Tuning a minibinder against release factor glutamine methyltransferase

The target, release factor glutamine methyltransferase from Ignatzschineriaceae: MYGSTIVKSYQDLITAAEAALAHLDHPKFEAQSLLAFVLKCNRSRIIAFPEKTVTSEEASAFLDLVNARAEGVPFAYLTGEKEFYDLTLKVTRATLIPRGDTELLVETALSKMPEDAPCRVIDMGTGSGAIALTLKKHRPQAIVWAVDQSQEALAVAVDNGKQLNLAVTFMHSHWFDQVPDEPFDLIVSNPPYIDGVDAHLDGDGVKFEPRSALVAEDEGYADLDHLMMAALPRLKSQGYLMMEHGFEQGARLREKMTAAGYHNVVTLKDLGGNDRITLGQKQ

The starting binder, 66 residues long: MELKFKVEKEDDDTWVYYLVFEDDDGDENEIELEQFPDGMVYIFDTDFDKNNSGLVRALLDYVRSR

Predicted complex (target, then binder):
């Protein structure tokens, strides 16, 4: 039951929201984060001043967000933004919400990019622009391309590029289909890699994200396999392909990349010890 | 085939370049390139279902020549 008066305290609102969010792992944290978003403050202020009150408009907005969150809508879609690396990115239902694990891909890509010279990099399946925009920020001399088959996702990425003042070339393309032949030093991708029958696809939050950003045919391998084959002729000598993938997929990708002609093929692990990134180099 | 280019300037100093072409079905299509004042570029092909990478290169070459 929503409150309709301006006398509702922070504590009253958090208590009501905790009840509505009881099925989530951290209902108090979620409630505090949503209230902080509505009030345009950080959680510490909510915690420090439980007796403060909100306007009726603020209470109504908060409770609407709580109800949407209780139905499974991800926090990032409710706020319209997500922190990724050192950026704050706009996100919508048209894009994957950037994952923390994807920051390893950015770190790996930056380690192969010169700090004081140009290089050509393409982000395949850019979504909100998370990878491409971060690479451009940290390597301003790089020529960064970012493509997606979703025009709606690209609209989000372009808006992020405008807000961040980062000069990326965004293009509507199905993988390399529309991309001119000029080769790249680095091809990076967080492609869809989830098997369409995976039960996690019905989980909290995930079920609201676009299936096209999550699921690949061929038990999750179709897009990984496509990129591996399509990227090799598009790389410069000594260039890298780097792909994020699921924790069970590293061994197969190493075998396939080696057989396709990539050299120095390695899989990197995330902080949890799970295989996460596989990269290979063109001679 | 003859390539037809158009150029427009938006109120916000965005430049919009067009390459106009006829697809395999005889329908008019275009590749659009928006160049924003901060240097960001957005490229869109109305004939998305086809592989028009050569036309995209032609448009990029045209833009670079300006």
């Amino acid at each position: 039951m929503y409150g309709s008066t301006i006398v509702k305290s922070y504590q009253d609102l958090i208590t009501a929201a905790e009840a509505a969010l009881a099925h989530l792992d951290h209902p108090k944290f979620e409630a505090q984060s949503l209230l902080a978003f509505v009030l345009k403050c950080n959680r510490s202020r909510i915690i420090a001043f439980p007796e403060k009150t909100v306007t009726s408009e603020e209470a109504s907005a908060f409770l609407d967000l709580v109800n949407a969150r209780a139905e499974g809508v991800p926090f990032a879609y409710l706020t319209g933004e997500k922190e990724f690396y050192d950026l704050t990115l706009k996100v919508t239902r048209a894009t994957l919400i950037p994952r923390g694990d994807t920051e390893l891909l950015v770190e790996t890509a930056l380690s192969k990019m010169p700090e004081d010279a140009p290089c050509r990099v393409i982000d395949m399946g850019t979504g909100s622009g998370a990878i491409a925009l971060t690479l451009k920020k940290h390597r301003p001399q790089a020529i960064v391309w970012a493509v997606d088959q979703s025009q709606e996702a690209l609209a989000v990425a372009v808006d992020n590029g405008k807000q961040l003042n980062l000069a990326v070339t965004f293009m509507h393309s199905h993988w390399f289909d529309q991309v001119p032949d000029e080769p790249f030093d680095l091809i990076v991708s967080n492609p869809p890699y989830i098997d369409g029958v995976d039960a996690h696809l019905d989980g909290d939050g995930v079920k609201f994200e676009p299936r096209s950003a999550l699921v690949a045919e061929d038990e999750g391998y179709a897009d990984l396999d496509h990129l591996m084959m399509a990227a090799l002729p598009r790389l410069k000598s000594q260039g890298y392909l780097m792909m994020e993938h699921g924790f069970e997929q590293g061994a197969r990708l190493r075998e396939k990349m080696t057989a396709a002609g990539y050299h120095n093929v390695v899989t990197l692990k995330d902080l949890g010890g799970n295989d996460r990134i596989t990269l290979g180099q063109k001679q | 085939m003859e390539l037809k280019f158009k150029v427009e300037k938006e109120d916000d100093d965005t430049w919009v370049y067009y390459l106009v072409f006829e697809d395999d079905d005889g329908d008019e299509n275009e590749i659009e390139l928006e160049q924003f004042p901060d240097g960001m570029v957005y490229i869109f092909d109305t004939d998305f279902d086809k592989n028009n990478s050569g036309l995209v290169r032609a448009l990029l070459d045209y833009v670079r020549s300006r």

The binder's fourth strand pairs with a target strand, binder V41 and I43 making backbone hydrogen bonds to target V168, F170 and H172. Flanking this are a target helix bearing L154, V158 and K162, and a target loop bearing H174, Q178 and P180. All structures and outcomes here are computed, so experiments might show something different. Each design is compared with the baseline, the best so far.

Is the binder change F48E worth pursuing?

Result: No, it is predicted to bind worse. In a binder loop, F48 lies against target Q149, H172, S173, H174 and Q178. Glutamate keeps only H172 and adds a hydrogen bond to Q151, apparently too little to replace the broad ring.

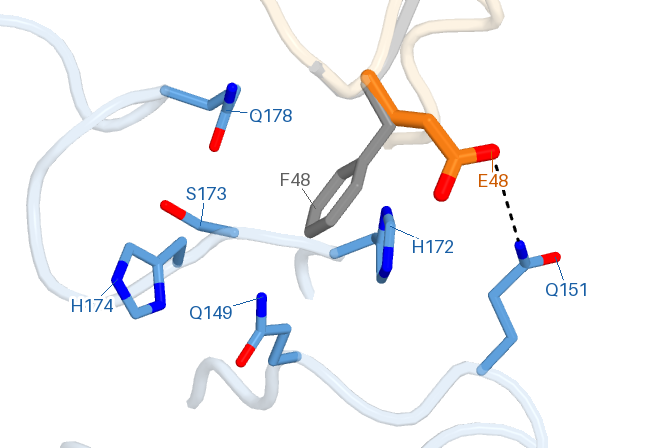
F48E near target Q151, H172 and Q178, with the old side chain gray, the new one orange and target residues blue. Here and below, any dashes link polar atoms that lie close in one sampled model; the text goes by what most predictions agree on, which may be fewer bonds.

How does D38E+F48I affect binding?

Result: Very unfavourably; predicted binding suffers badly. Binder loop residue D38 originally grazes target G161, K162, N165 and A167. The variant cannot be placed reliably, and neither change can be blamed alone.

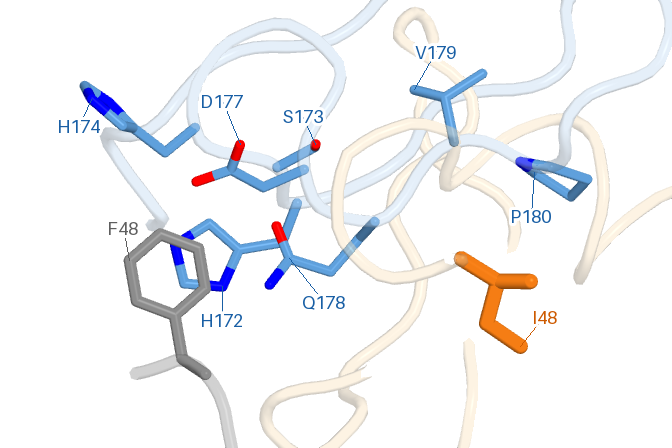
F48I laid onto the earlier design's pose, near target H172, H174 and Q178.

Does M40Y+Y42I compromise binding?

Result: Yes, severely, in the prediction. On the pairing strand, binder M40 and Y42 both cover target V158 and F170. A bulkier residue at 40 and a shorter, branched one at 42 may spoil that fit, but there is no dependable structure to check.

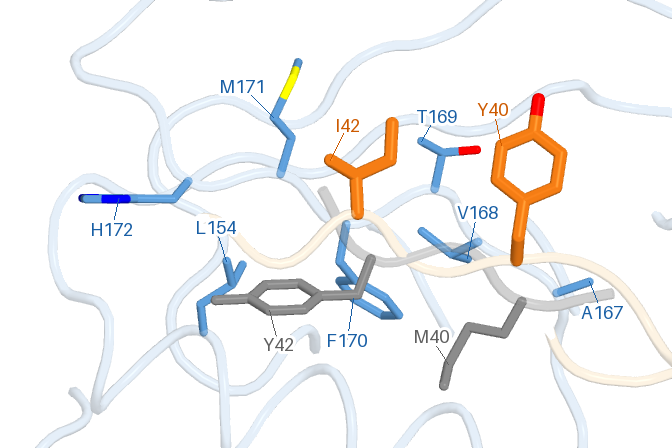
M40Y+Y42I with target L154, V168 and F170.

Should we worry that D38V might wreck binding?

Result: Yes, binding is predicted to worsen sharply, with no trustworthy placement on the target. Aspartate's faint contacts do not explain so large a loss; perhaps this binder loop tolerates a branched, nonpolar residue poorly.

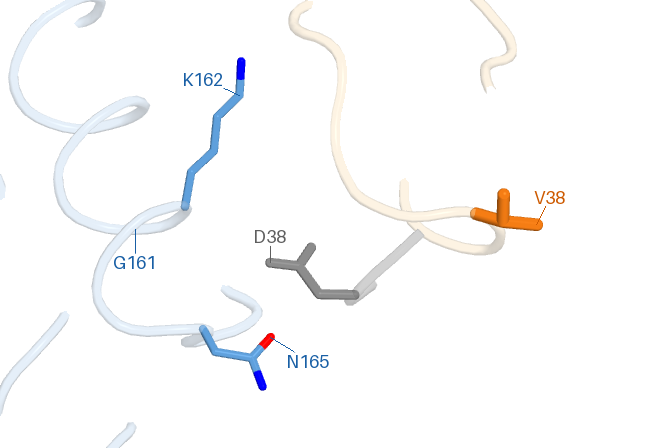
D38V laid onto the earlier design's pose, near target G161, K162 and N165.

Is S53A worth pursuing?

Result: Not for binding, which is predicted to stay about the same. Either residue on the binder helix rests against target Q178, suggesting the hydroxyl is dispensable. The starting design remains the baseline.

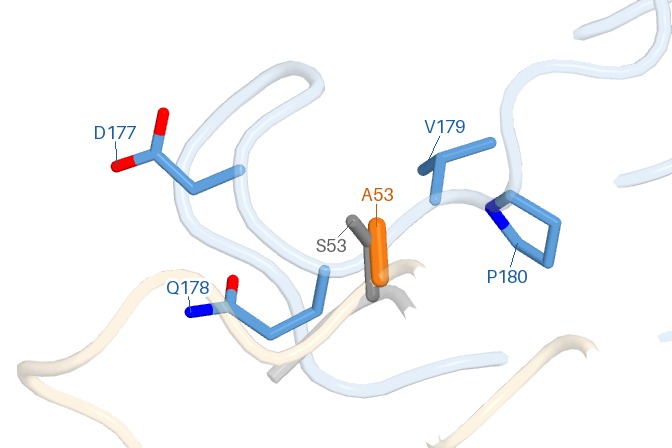
S53A beside target D177 through P180.

What is the effect of D38N on binding?

Result: Favourable; predicted binding improves. Where aspartate only brushes the target, asparagine hydrogen-bonds to target N165. Its similarly sized, neutral amide can donate as well as accept hydrogen bonds, which probably suits this partner. D38N joins the baseline.

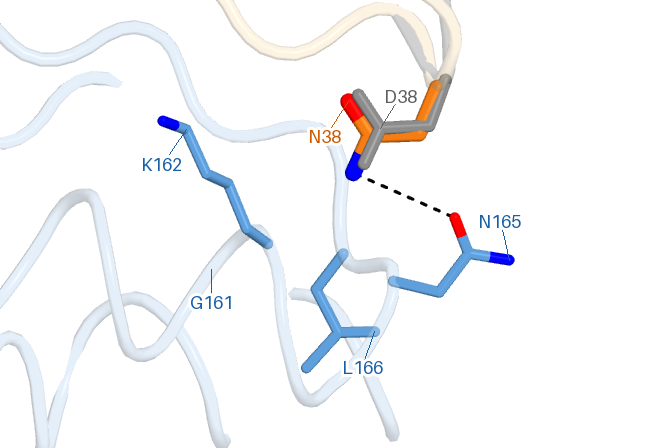
D38N beside target G161, K162, N165 and L166.

Does V41I compromise binding?

Result: No, modelled binding is essentially intact. Both residues bond to the backbone of target V168 and F170 and touch T169. The extra carbon seems to add nothing to this pairing, so V41 stays.

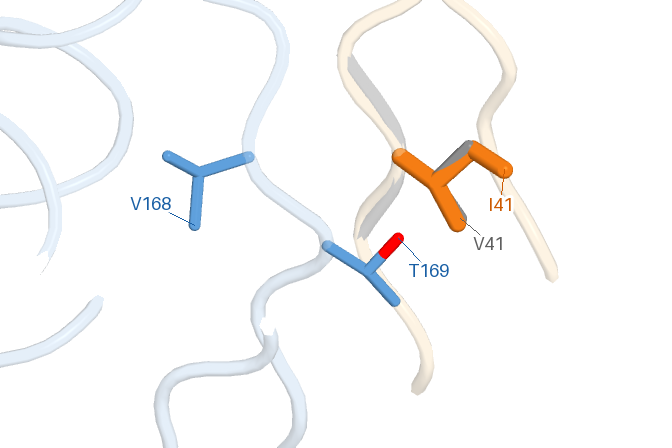
V41I with target V168 and T169.

Is there reason to fear M40T+I43V?

Result: No, it is predicted to leave binding much as it is. Threonine gives up target V158 and G161 but hydrogen-bonds to the L166 backbone. Valine preserves the strand pairing but loses target W145. Meanwhile, binder N38 moves its hydrogen bond from target N165 to the G161 backbone. Gains and losses may cancel, and neither change is kept.

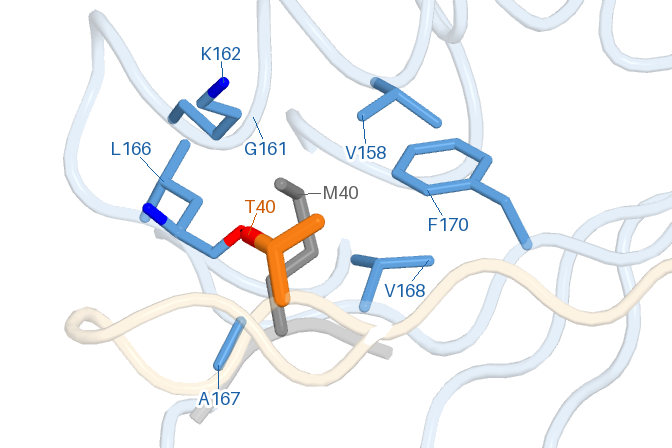
M40T with target V158, G161, L166 and F170.

Is M40A+F48G worth taking further?

Result: No, it is expected to bind worse. Alanine loses methionine's packing against the target helix and F170, while glycine only skims target Q178. Binder N38 again switches to target G161. Lost packing is the likely cost, though the two changes cannot be separated.

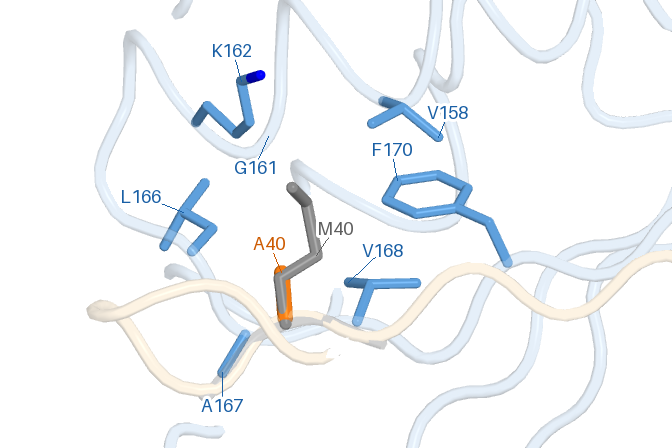
M40A with target V158, K162 and F170.

How does K6E+F36Y affect binding?

Result: Favourably; computed binding improves. On the binder's third strand, F36 touches target V158 and K162, whereas tyrosine keeps only K162. Position 6, on the first strand, reverses charge but has no lasting target contact either way. These contacts do not explain the gain, and neither change can claim it alone. Both join D38N in the baseline.

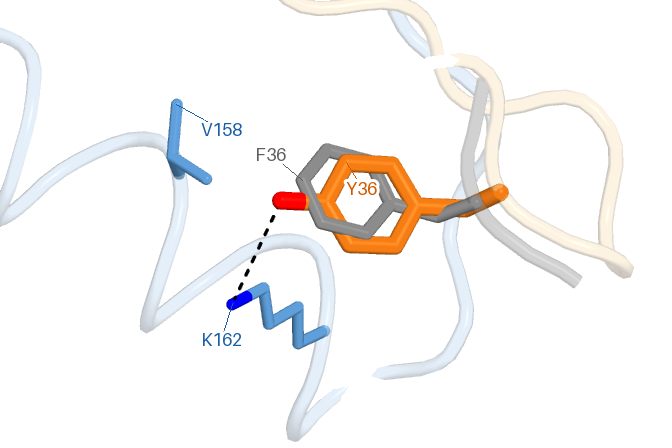
F36Y with target V158 and K162.

Does M40T alone compromise binding?

Result: No, predicted binding holds about level. Threonine again trades target V158 and G161 for a hydrogen bond to the L166 backbone, retaining K162 and F170. Binder N38 shifts its bond to target G161, and the binder F48 backbone bonds to target Q178. Polar contacts may offset the reduced packing. The baseline keeps M40.

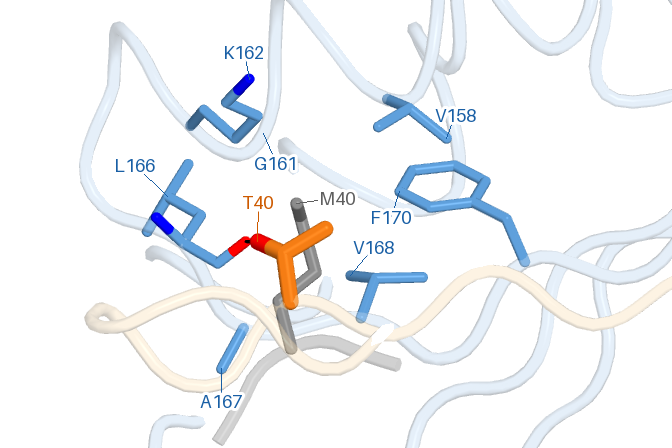
M40T with target K162, L166 and F170.

Should we worry about I43V alone?

Result: Yes, binding is predicted to worsen. On this baseline, both residues pair with target F170 and H172 and lean on M171, so the contacts leave the loss unexplained. The same change is tolerated alongside M40T on the earlier baseline, suggesting its cost depends on context.

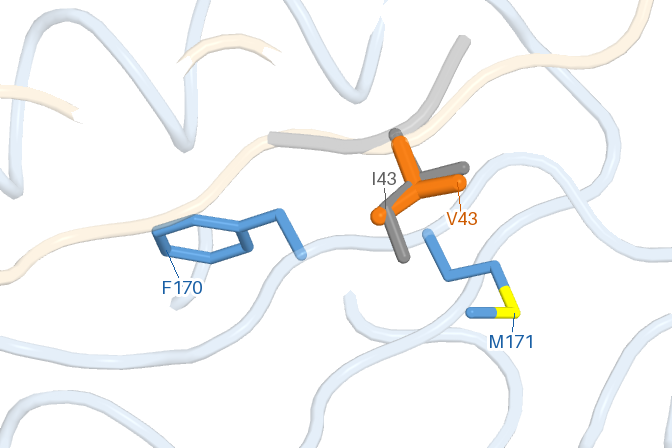
I43V with target F170 and M171.

Is S53N worth pursuing?

Result: No, modelled binding is weaker. Asparagine keeps serine's contact with target Q178 and even adds a hydrogen bond to D181. Since alanine is tolerated, this helix position may simply favour small residues.

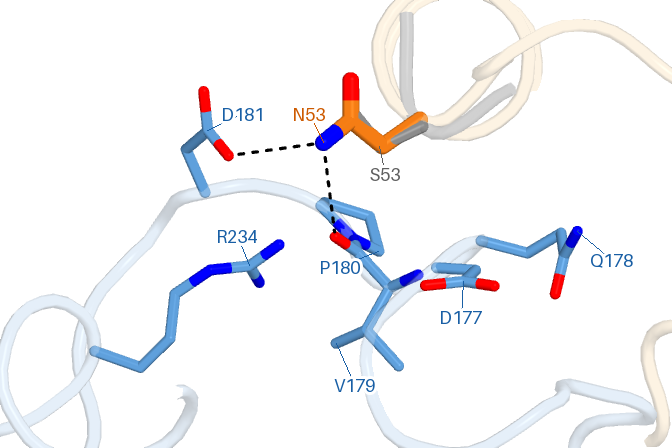
S53N with target Q178, P180, D181 and R234.

What does N38R do to binding?

Result: It is unfavourable; predicted binding suffers. Arginine rests against target N165 without asparagine's hydrogen bond, and its long, charged side chain probably fits this loop less well. N38 stays.

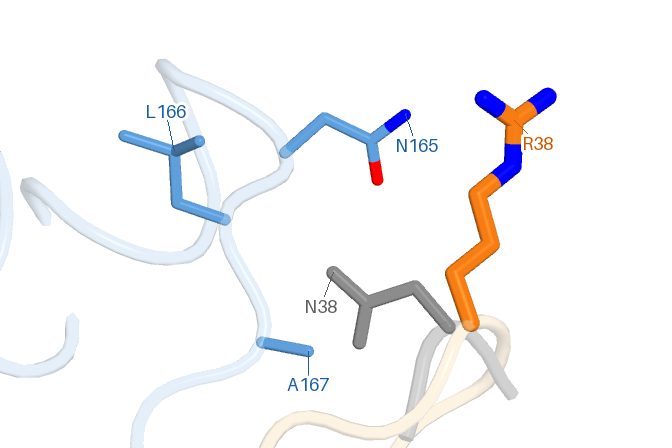
N38R with target N165, L166 and A167.

The best design overall carries K6E+F36Y+D38N and is predicted to bind far better than the start, with a confidently modelled interface: MELKFEVEKEDDDTWVYYLVFEDDDGDENEIELEQYPNGMVYIFDTDFDKNNSGLVRALLDYVRSR

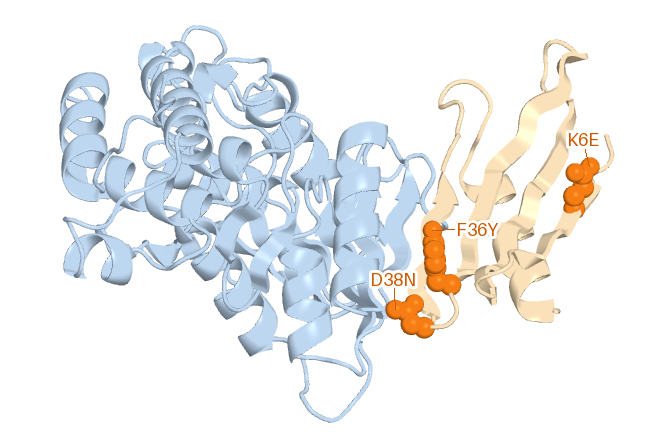
The whole final complex, with the target pale blue, the binder pale orange and side chains that differ from the start as orange spheres.

For this target, the predictions favour a binder strand paired through positions 41 and 43 with target V168, F170 and H172. Valine or isoleucine serves at 41, while isoleucine is safer at 43. Around that strand, they favour binder M40 and Y42 over target V158 and F170, with threonine an acceptable alternative at 40, and the aromatic F48 against target H172, H174 and Q178. The binder helix adds V56, R57 and L60, all left unvaried, against target M171, P180 and W145.

At binder position 38, the preference is a compact, neutral amide that can bond to target N165, and at 53 a small serine or alanine. E6 and Y36 are supported only as a pair. The predictions argue against valine or arginine at 38, glutamate at 48, asparagine at 53, and paired changes that reshape or strip away the large side chains at 40, 42 and 48.